The target is nitrogen regulatory protein P-II.

Target sequence: MQMLMIVFRSSLKERVDELLRDCDVRQFTEINEAVGQGQSGPAEGAQFYPGTNTIVLVALDDAHVEKVAQAVQAWCRQVEDHPGWQRPSIRVFAFPCTQIA

Starting nanobody, numbered sequentially along the chain: QWQLVESGGGLVQAGGSLRLSCTASGFDISDRTMGWYRQTAGNEREWVAFIKLFDKTKYADSVKGRFTISRDNAKNTVYLQMNSLKPEDTAVYYCATFLLYIRPESGRPLYWGQGTPVTVSS

Predicted structure:
Amino acid sequence: MQMLMIVFRSSLKERVDELLRDCDVRQFTEINEAVGQGQSGPAEGAQFYPGTNTIVLVALDDAHVEKVAQAVQAWCRQVEDHPGWQRPSIRVFAFPCTQIA
Amino acid sequence: QWQLVESGGGLVQAGGSLRLSCTASGFDISDRTMGWYRQTAGNEREWVAFIKLFDKTKYADSVKGRFTISRDNAKNTVYLQMNSLKPEDTAVYYCATFLLYIRPESGRPLYWGQGTPVTVSS
């Protein structure tokens, strides 16, 4: 079992929600309005344009983790092939975990 | 250098069936949303069906239960199985490709095929 931490620009929420549905991820915890520095520059533009990250936390078995990873990787690859589209600001981290309760 | 080639269209009687094929070259369909649109005379193209990663599918209400989209990633080919055809299904059918997580029903496809005509006679 692994804890997935999915960190993405909050503007991508609708698309990440669709990705999670396609991966059959139905239950997760969401932390909204996290401040951070992104790949495209400072995400701390809250002074001028509110730009935050959203964090999704979900514990999944290894096969389910691979499914989510595959979907994120496919999204990132195909956007790179389209010159009018920018790579989504999304990072996925996996940590070994055990659910105690 | 991307190419989508549709085939399998033709004339069929109402209540009949056809299977359309769309073979892609220049890119891999396995990690993309693929779809079918159709165009009747004097109208804009309308979406019919699409297939996403993990074979998640969606259908227009007018074809739900009658049409089935599928794909064979090894052949780089998308299919549209059309059953219980009606005269209203008469159209030119277009294969299309999209970026993942762009809504095909409200967005424009990245690329179209040449189209294959389907005529359903009463």

All structures and binding outcomes here are computed predictions, not measurements.

## Design 1: F98D+L100W

Should F98D+L100W be expected to bind worse than the starting nanobody, our first incumbent? No, about the same, so neither edit is kept.

In the binder's CDR3, Leu100 lies against target Ala74, Trp75 and Gln78, with a backbone hydrogen bond to Gln78. Trp100 instead meets target Arg15 and Trp75, while binder Tyr101 loses its Trp75 contact. Binder Phe98 only grazes target Gln78, and Asp98 finds no lasting partner. Gains and losses may cancel.

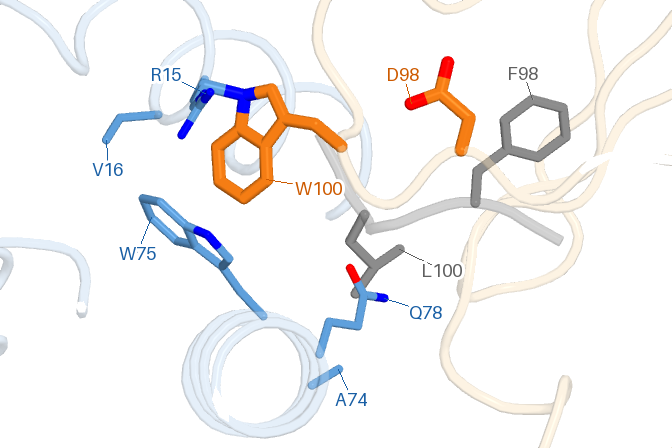
F98D+L100W, with old side chains in gray, new ones in orange, and target residues including Arg15, Trp75 and Gln78 in blue. In every panel, a dashed line is a polar contact in that particular model; some don't hold up in repeat predictions, and the text doesn't count them.

## Design 2: Y101K

True or false: with Y101K, predicted binding falls short of the incumbent's? True, by a wide margin.

Binder Tyr101 rests against Arg15, Glu18, Leu19 and Trp75 on the target's helices. With lysine, the binder cannot be placed reliably, so its contacts are unknown. A flexible, charged chain probably substitutes poorly for a ring in this partly hydrophobic patch.

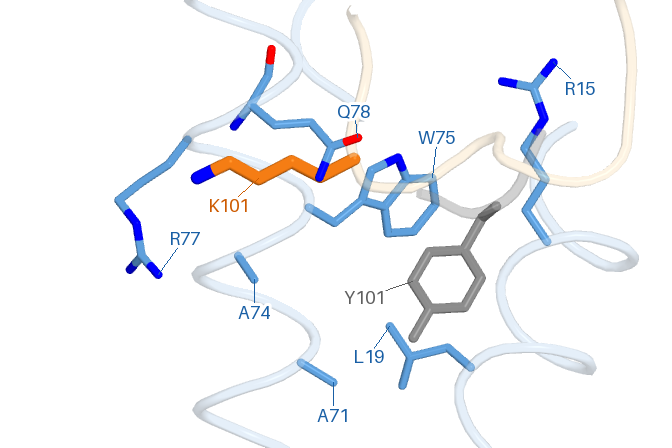
Y101K laid onto the earlier design's pose, with target Arg15, Leu19 and Trp75.

## Design 3: Y101R+I102Y

How should Y101R+I102Y rank against the incumbent in predicted binding? Far below it.

The binder again gives up the ring at 101, while the replaced Ile102 has no stable contact to lose. No dependable binding arrangement emerges. The positive charge at 101 is a plausible cause, but the two edits cannot be separated.

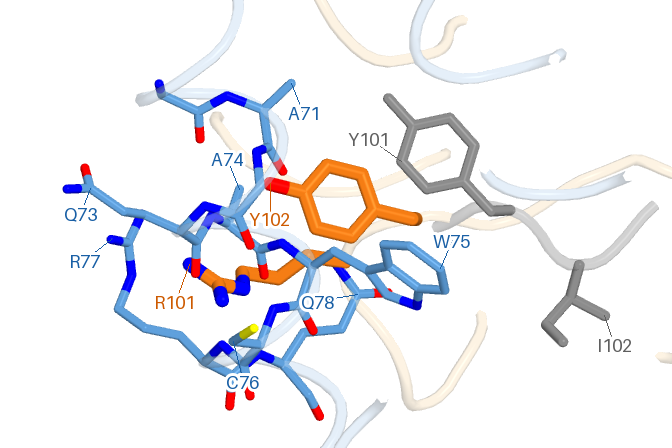
Y101R+I102Y laid onto the earlier design's pose, with target residues Gln70 through Gln78.

## Design 4: K56Y

How does modelled binding shift, if at all, with K56Y? It hardly shifts, and the incumbent stays.

In CDR2, binder Lys56 touches target Asp22 and forms a salt bridge with Asp24. Tyrosine keeps the Asp22 contact and hydrogen-bonds to target Asp24 and Lys67, which may make up for the lost bridge.

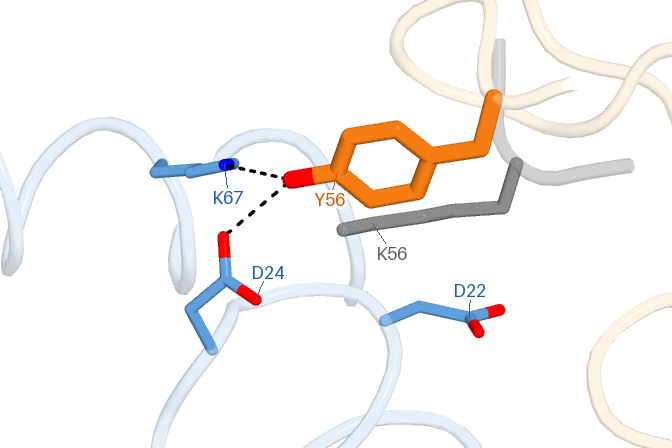
K56Y with target Asp22, Asp24 and Lys67.

## Design 5: Y101F

Does Y101F give better predicted affinity than the incumbent has? Yes, far better, and this design becomes the incumbent.

Binder Phe101 keeps tyrosine's contacts with target Arg15, Glu18, Leu19 and Trp75 and adds Ala71. Target Arg15 also gains a backbone hydrogen bond with binder Leu100 and a contact with Ile102, although binder Phe54, Leu99 and Leu110 lose some packing. Only a hydroxyl is removed, suggesting that this patch suits a ring with no polar group to bury.

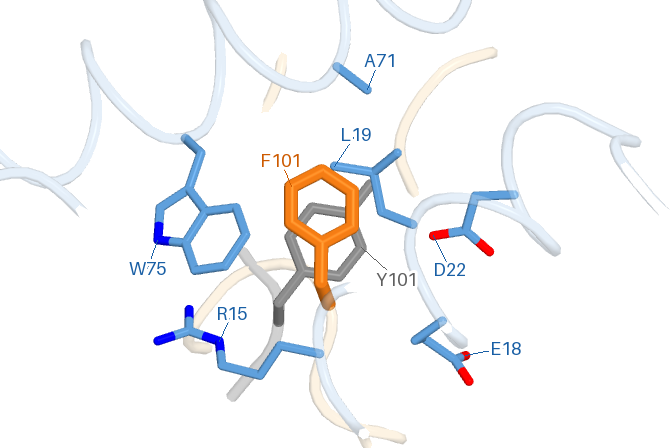
Y101F with target Arg15, Glu18, Leu19, Ala71 and Trp75.

## Design 6: R32D

So if I introduce R32D, does predicted binding go down? No, it holds steady, and the edit is not kept.

In CDR1, binder Arg32 lies against target Gln78 and forms a salt bridge with Asp81. Aspartate merely brushes Gln78. The bridge may be worth little, or new contacts may compensate: binder Trp2 reaches target Pro83, and binder Lys56 hydrogen-bonds to the backbone of target Asp22.

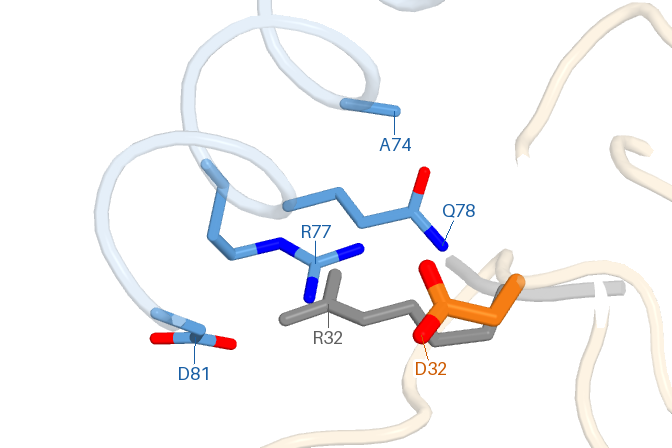
R32D with target Arg77, Gln78 and Asp81.

## Design 7: F54Y

May I ask whether F54Y should bind worse than the incumbent? Yes, it is predicted to bind worse.

Binder Phe54, in CDR2, spans target Asp22, Cys23, Lys67 and Gln70. Tyrosine hydrogen-bonds to the target backbone at Lys67 and Ala71 but stays packed only against Lys67. The new bonds apparently do not repay the lost packing.

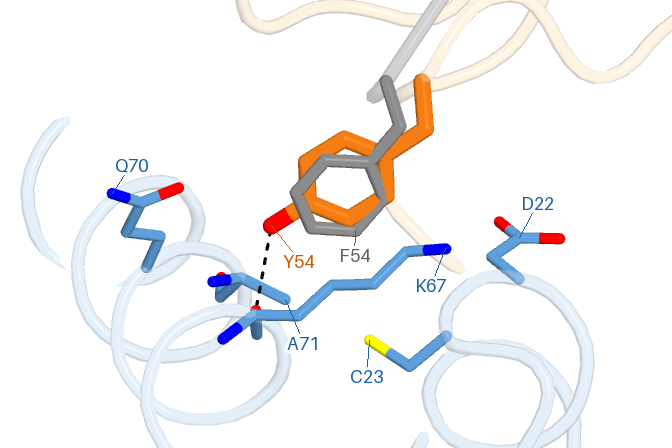
F54Y with target Asp22, Cys23, Lys67, Gln70 and Ala71.

## Design 8: L53F

True or false: with L53F, the binder is no longer expected to match the incumbent? True, predicted binding is weaker.

Binder Leu53 sits against target Ala71 and Ala74. Phenylalanine keeps both and adds Gln70, but binder Phe54 loses target Asp22, and binder Phe98 loses its backbone hydrogen bond to target Gln78. The bulkier side chain may disturb the surrounding fit.

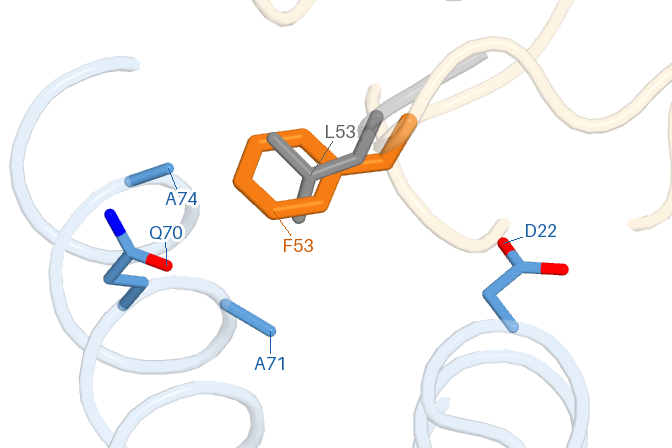
L53F with target Asp22, Gln70, Ala71 and Ala74.

## Design 9: L100Y

Where does L100Y rank against the incumbent in computed binding? Far below it.

Binder Leu100 contacts target Ala74 and Gln78 and makes backbone hydrogen bonds to Arg15 and Gln78. Tyrosine lies against target Leu19 and Ala71 instead and hydrogen-bonds to Asp22, while the Arg15 bond disappears. Binder Trp2 and Leu53 also lose contacts, suggesting that the nanobody sits differently.

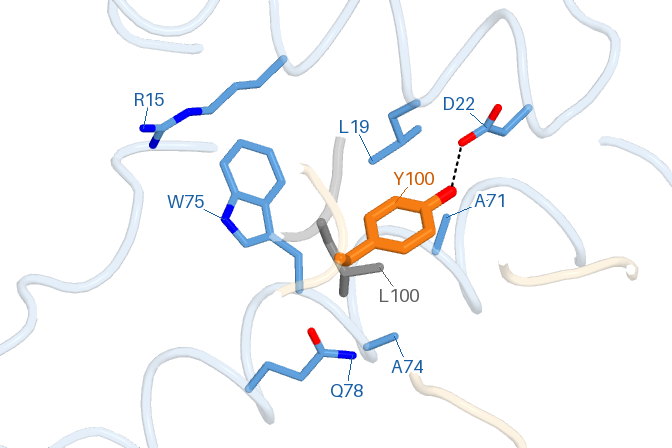
L100Y with target Arg15, Leu19, Asp22, Ala71 and Gln78.

## Design 10: F101G+I102A

Which way, if any, does predicted binding shift with F101G+I102A? Sharply downward.

Glycine removes the binder's Phe101 ring, leaving only glancing contact with target Arg15, Glu18 and Leu19. Binder Ala102 just skims target Arg15 and Glu18, whereas Ile102 rests against Arg15. Emptying the ring's site probably hurts, though both edits may contribute.

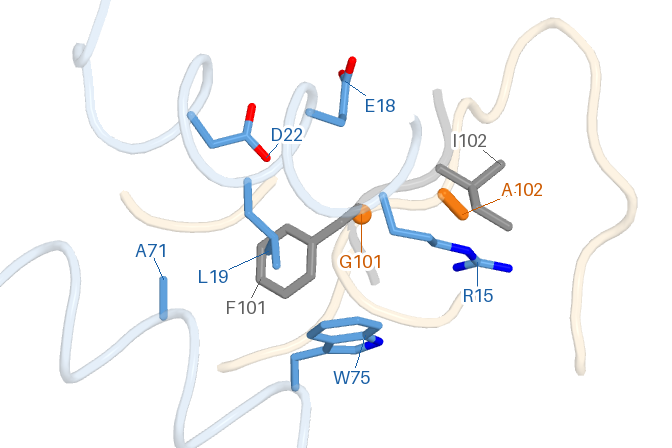
F101G+I102A with target Arg15, Glu18, Leu19 and Trp75.

## Design 11: L100R

Does L100R improve on the incumbent's predicted affinity? No, it is far poorer.

The edit puts a long, charged side chain where binder Leu100 meets target Ala74 and Gln78. The resulting placement is too uncertain to read contacts from, but the charge is plausibly hard to accommodate there.

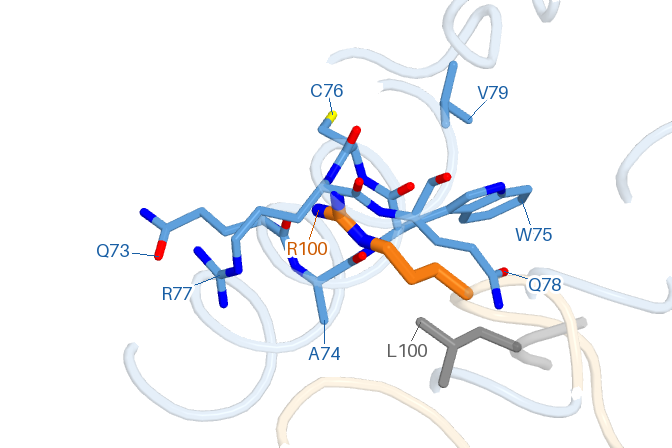
L100R laid onto the earlier design's pose, with target Ala74, Trp75 and Gln78.

## Design 12: F101V

If I introduce F101V, does modelled binding go down? Yes, it drops steeply.

Binder Val101 still touches target Arg15, Leu19 and Trp75, but misses Glu18 and Ala71. Backbone hydrogen bonds from binder Phe98 to target Gln78 and from binder Leu100 to target Arg15 also go. Being hydrophobic seems insufficient without the ring's reach.

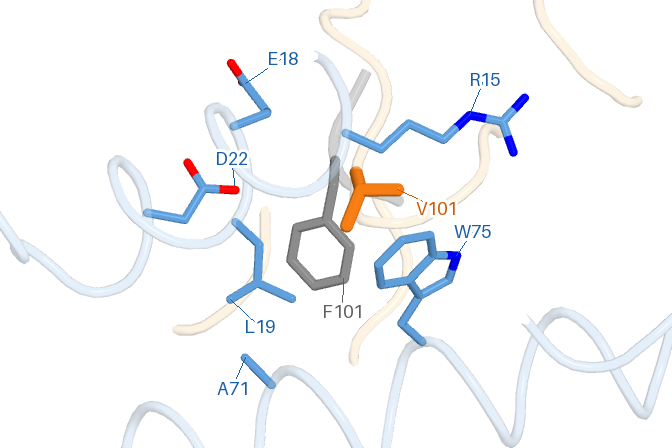
F101V with target Arg15, Glu18, Leu19, Ala71 and Trp75.

## Design 13: L100I

Should we expect L100I to bind worse than the incumbent? Yes, the prediction is worse.

Binder Ile100 retains leucine's backbone hydrogen bonds and its packing against target Ala74 and Gln78, and even adds Trp75. The contacts do not explain the decline.

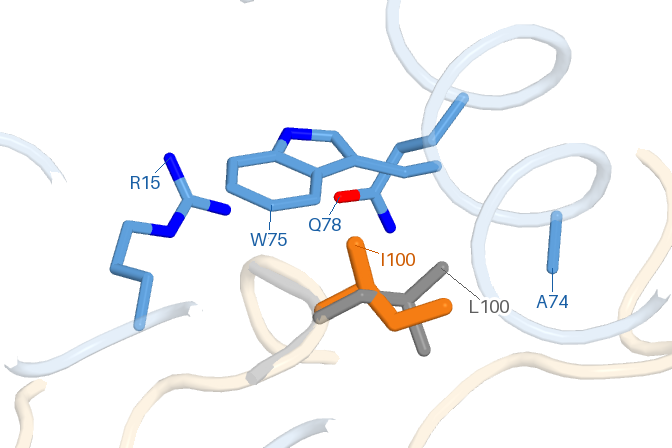
L100I with target Arg15, Ala74, Trp75 and Gln78.

## Design 14: K56P

True or false: K56P is predicted to bind less well than the incumbent? True, it falls behind.

Proline loses binder Lys56's contact with target Asp22 and its salt bridge to Asp24. Nearby, binder Phe54 trades target Asp22 and Cys23 for Ala71. Unlike tyrosine, proline offers no replacement bonds, and its rigid backbone may reshape CDR2.

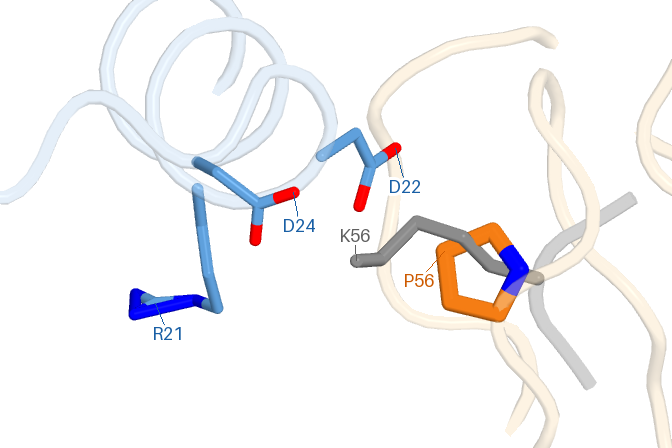
K56P with target Arg21, Asp22 and Asp24.

## Design 15: F98L+L99E

How should F98L+L99E be ranked against the incumbent in predicted binding? Above it, so both edits join Y101F in the new incumbent.

In CDR3, binder Leu98 preserves Phe98's backbone hydrogen bond to target Gln78. Binder Glu99 keeps Leu99's contact with target Trp85 and adds packing and a salt bridge with Arg15. That charge pairing is a plausible contributor, but neither edit is tested alone.

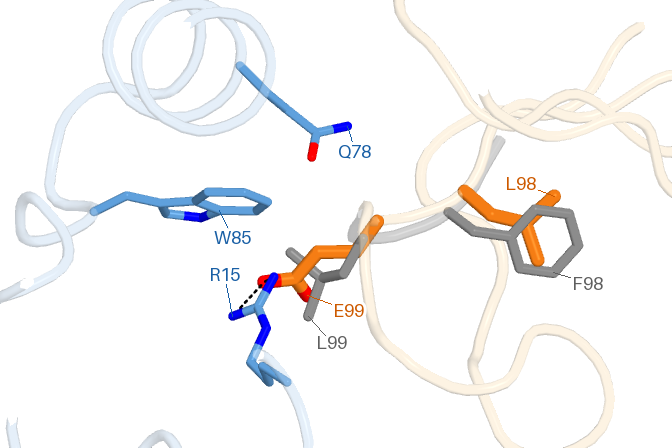
F98L+L99E with target Arg15, Gln78 and Trp85.

## Design 16: R32Y

Can you tell me how computed binding shifts, if at all, with R32Y? It shifts upward, and the edit is kept.

Binder Tyr32 still meets target Gln78, exchanges arginine's salt bridge with Asp81 for a hydrogen bond, and adds packing against His82. Binder Asp31 gains packing with target Arg77 and a backbone hydrogen bond to Gln78, though it approaches the like-charged Asp81. These gains appear to outweigh losses elsewhere, including binder Leu98's bond to target Gln78.

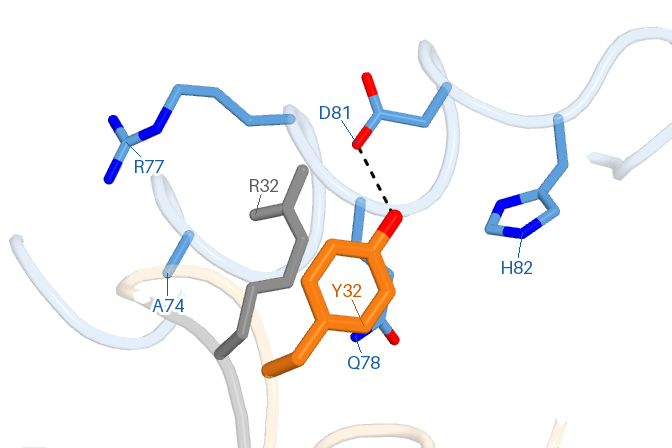
R32Y with target Arg77, Gln78, Asp81 and His82.

## What the target wants

The best design carries R32Y+F98L+L99E+Y101F. It is predicted to bind far better than the starting nanobody, and its interface is modelled with confidence.

Final sequence: QWQLVESGGGLVQAGGSLRLSCTASGFDISDYTMGWYRQTAGNEREWVAFIKLFDKTKYADSVKGRFTISRDNAKNTVYLQMNSLKPEDTAVYYCATLELFIRPESGRPLYWGQGTPVTVSS

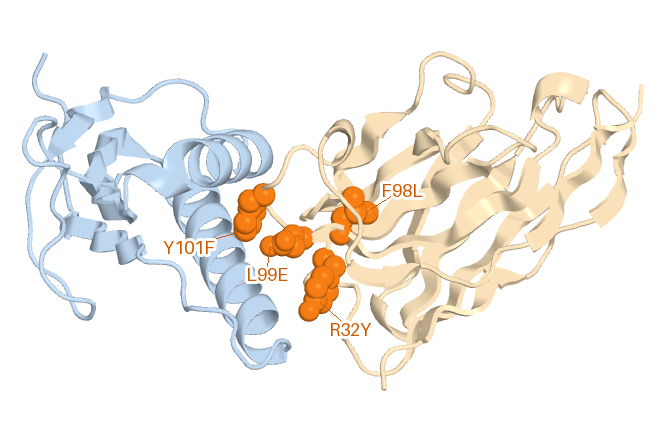
The whole final complex, with the target in pale blue, the binder in pale orange, and side chains that differ from the start as orange spheres.

Above all, the predictions favor a hydrophobic CDR3 anchor against the target's helices. Binder position 101 does best with phenylalanine, which reaches target Arg15, Glu18, Leu19, Ala71 and Trp75. At binder position 100, nothing tried beats leucine: isoleucine is worse, tyrosine and arginine are far worse, and tryptophan only draws level in a paired edit.

Around that anchor, the predictions favor binder Leu53 and Phe54 for packing, and a side chain at 56, lysine or tyrosine, that can bond to target Asp24. They also favor binder Tyr32 against target Gln78, Asp81 and His82, and the binder's Leu98 and Glu99 pair, with the acid facing target Arg15. Salt bridges from binder Lys52 to target Glu18 and Asp22, and from binder Asp31 to target Arg77, appear in both the starting and final designs, but their worth is untested.

The binder edits to avoid are small or positively charged residues at 101, a hydroxyl on the ring at 54 or 101, phenylalanine at 53 and proline at 56. An added contact or hydrogen bond does not by itself promise better predicted binding.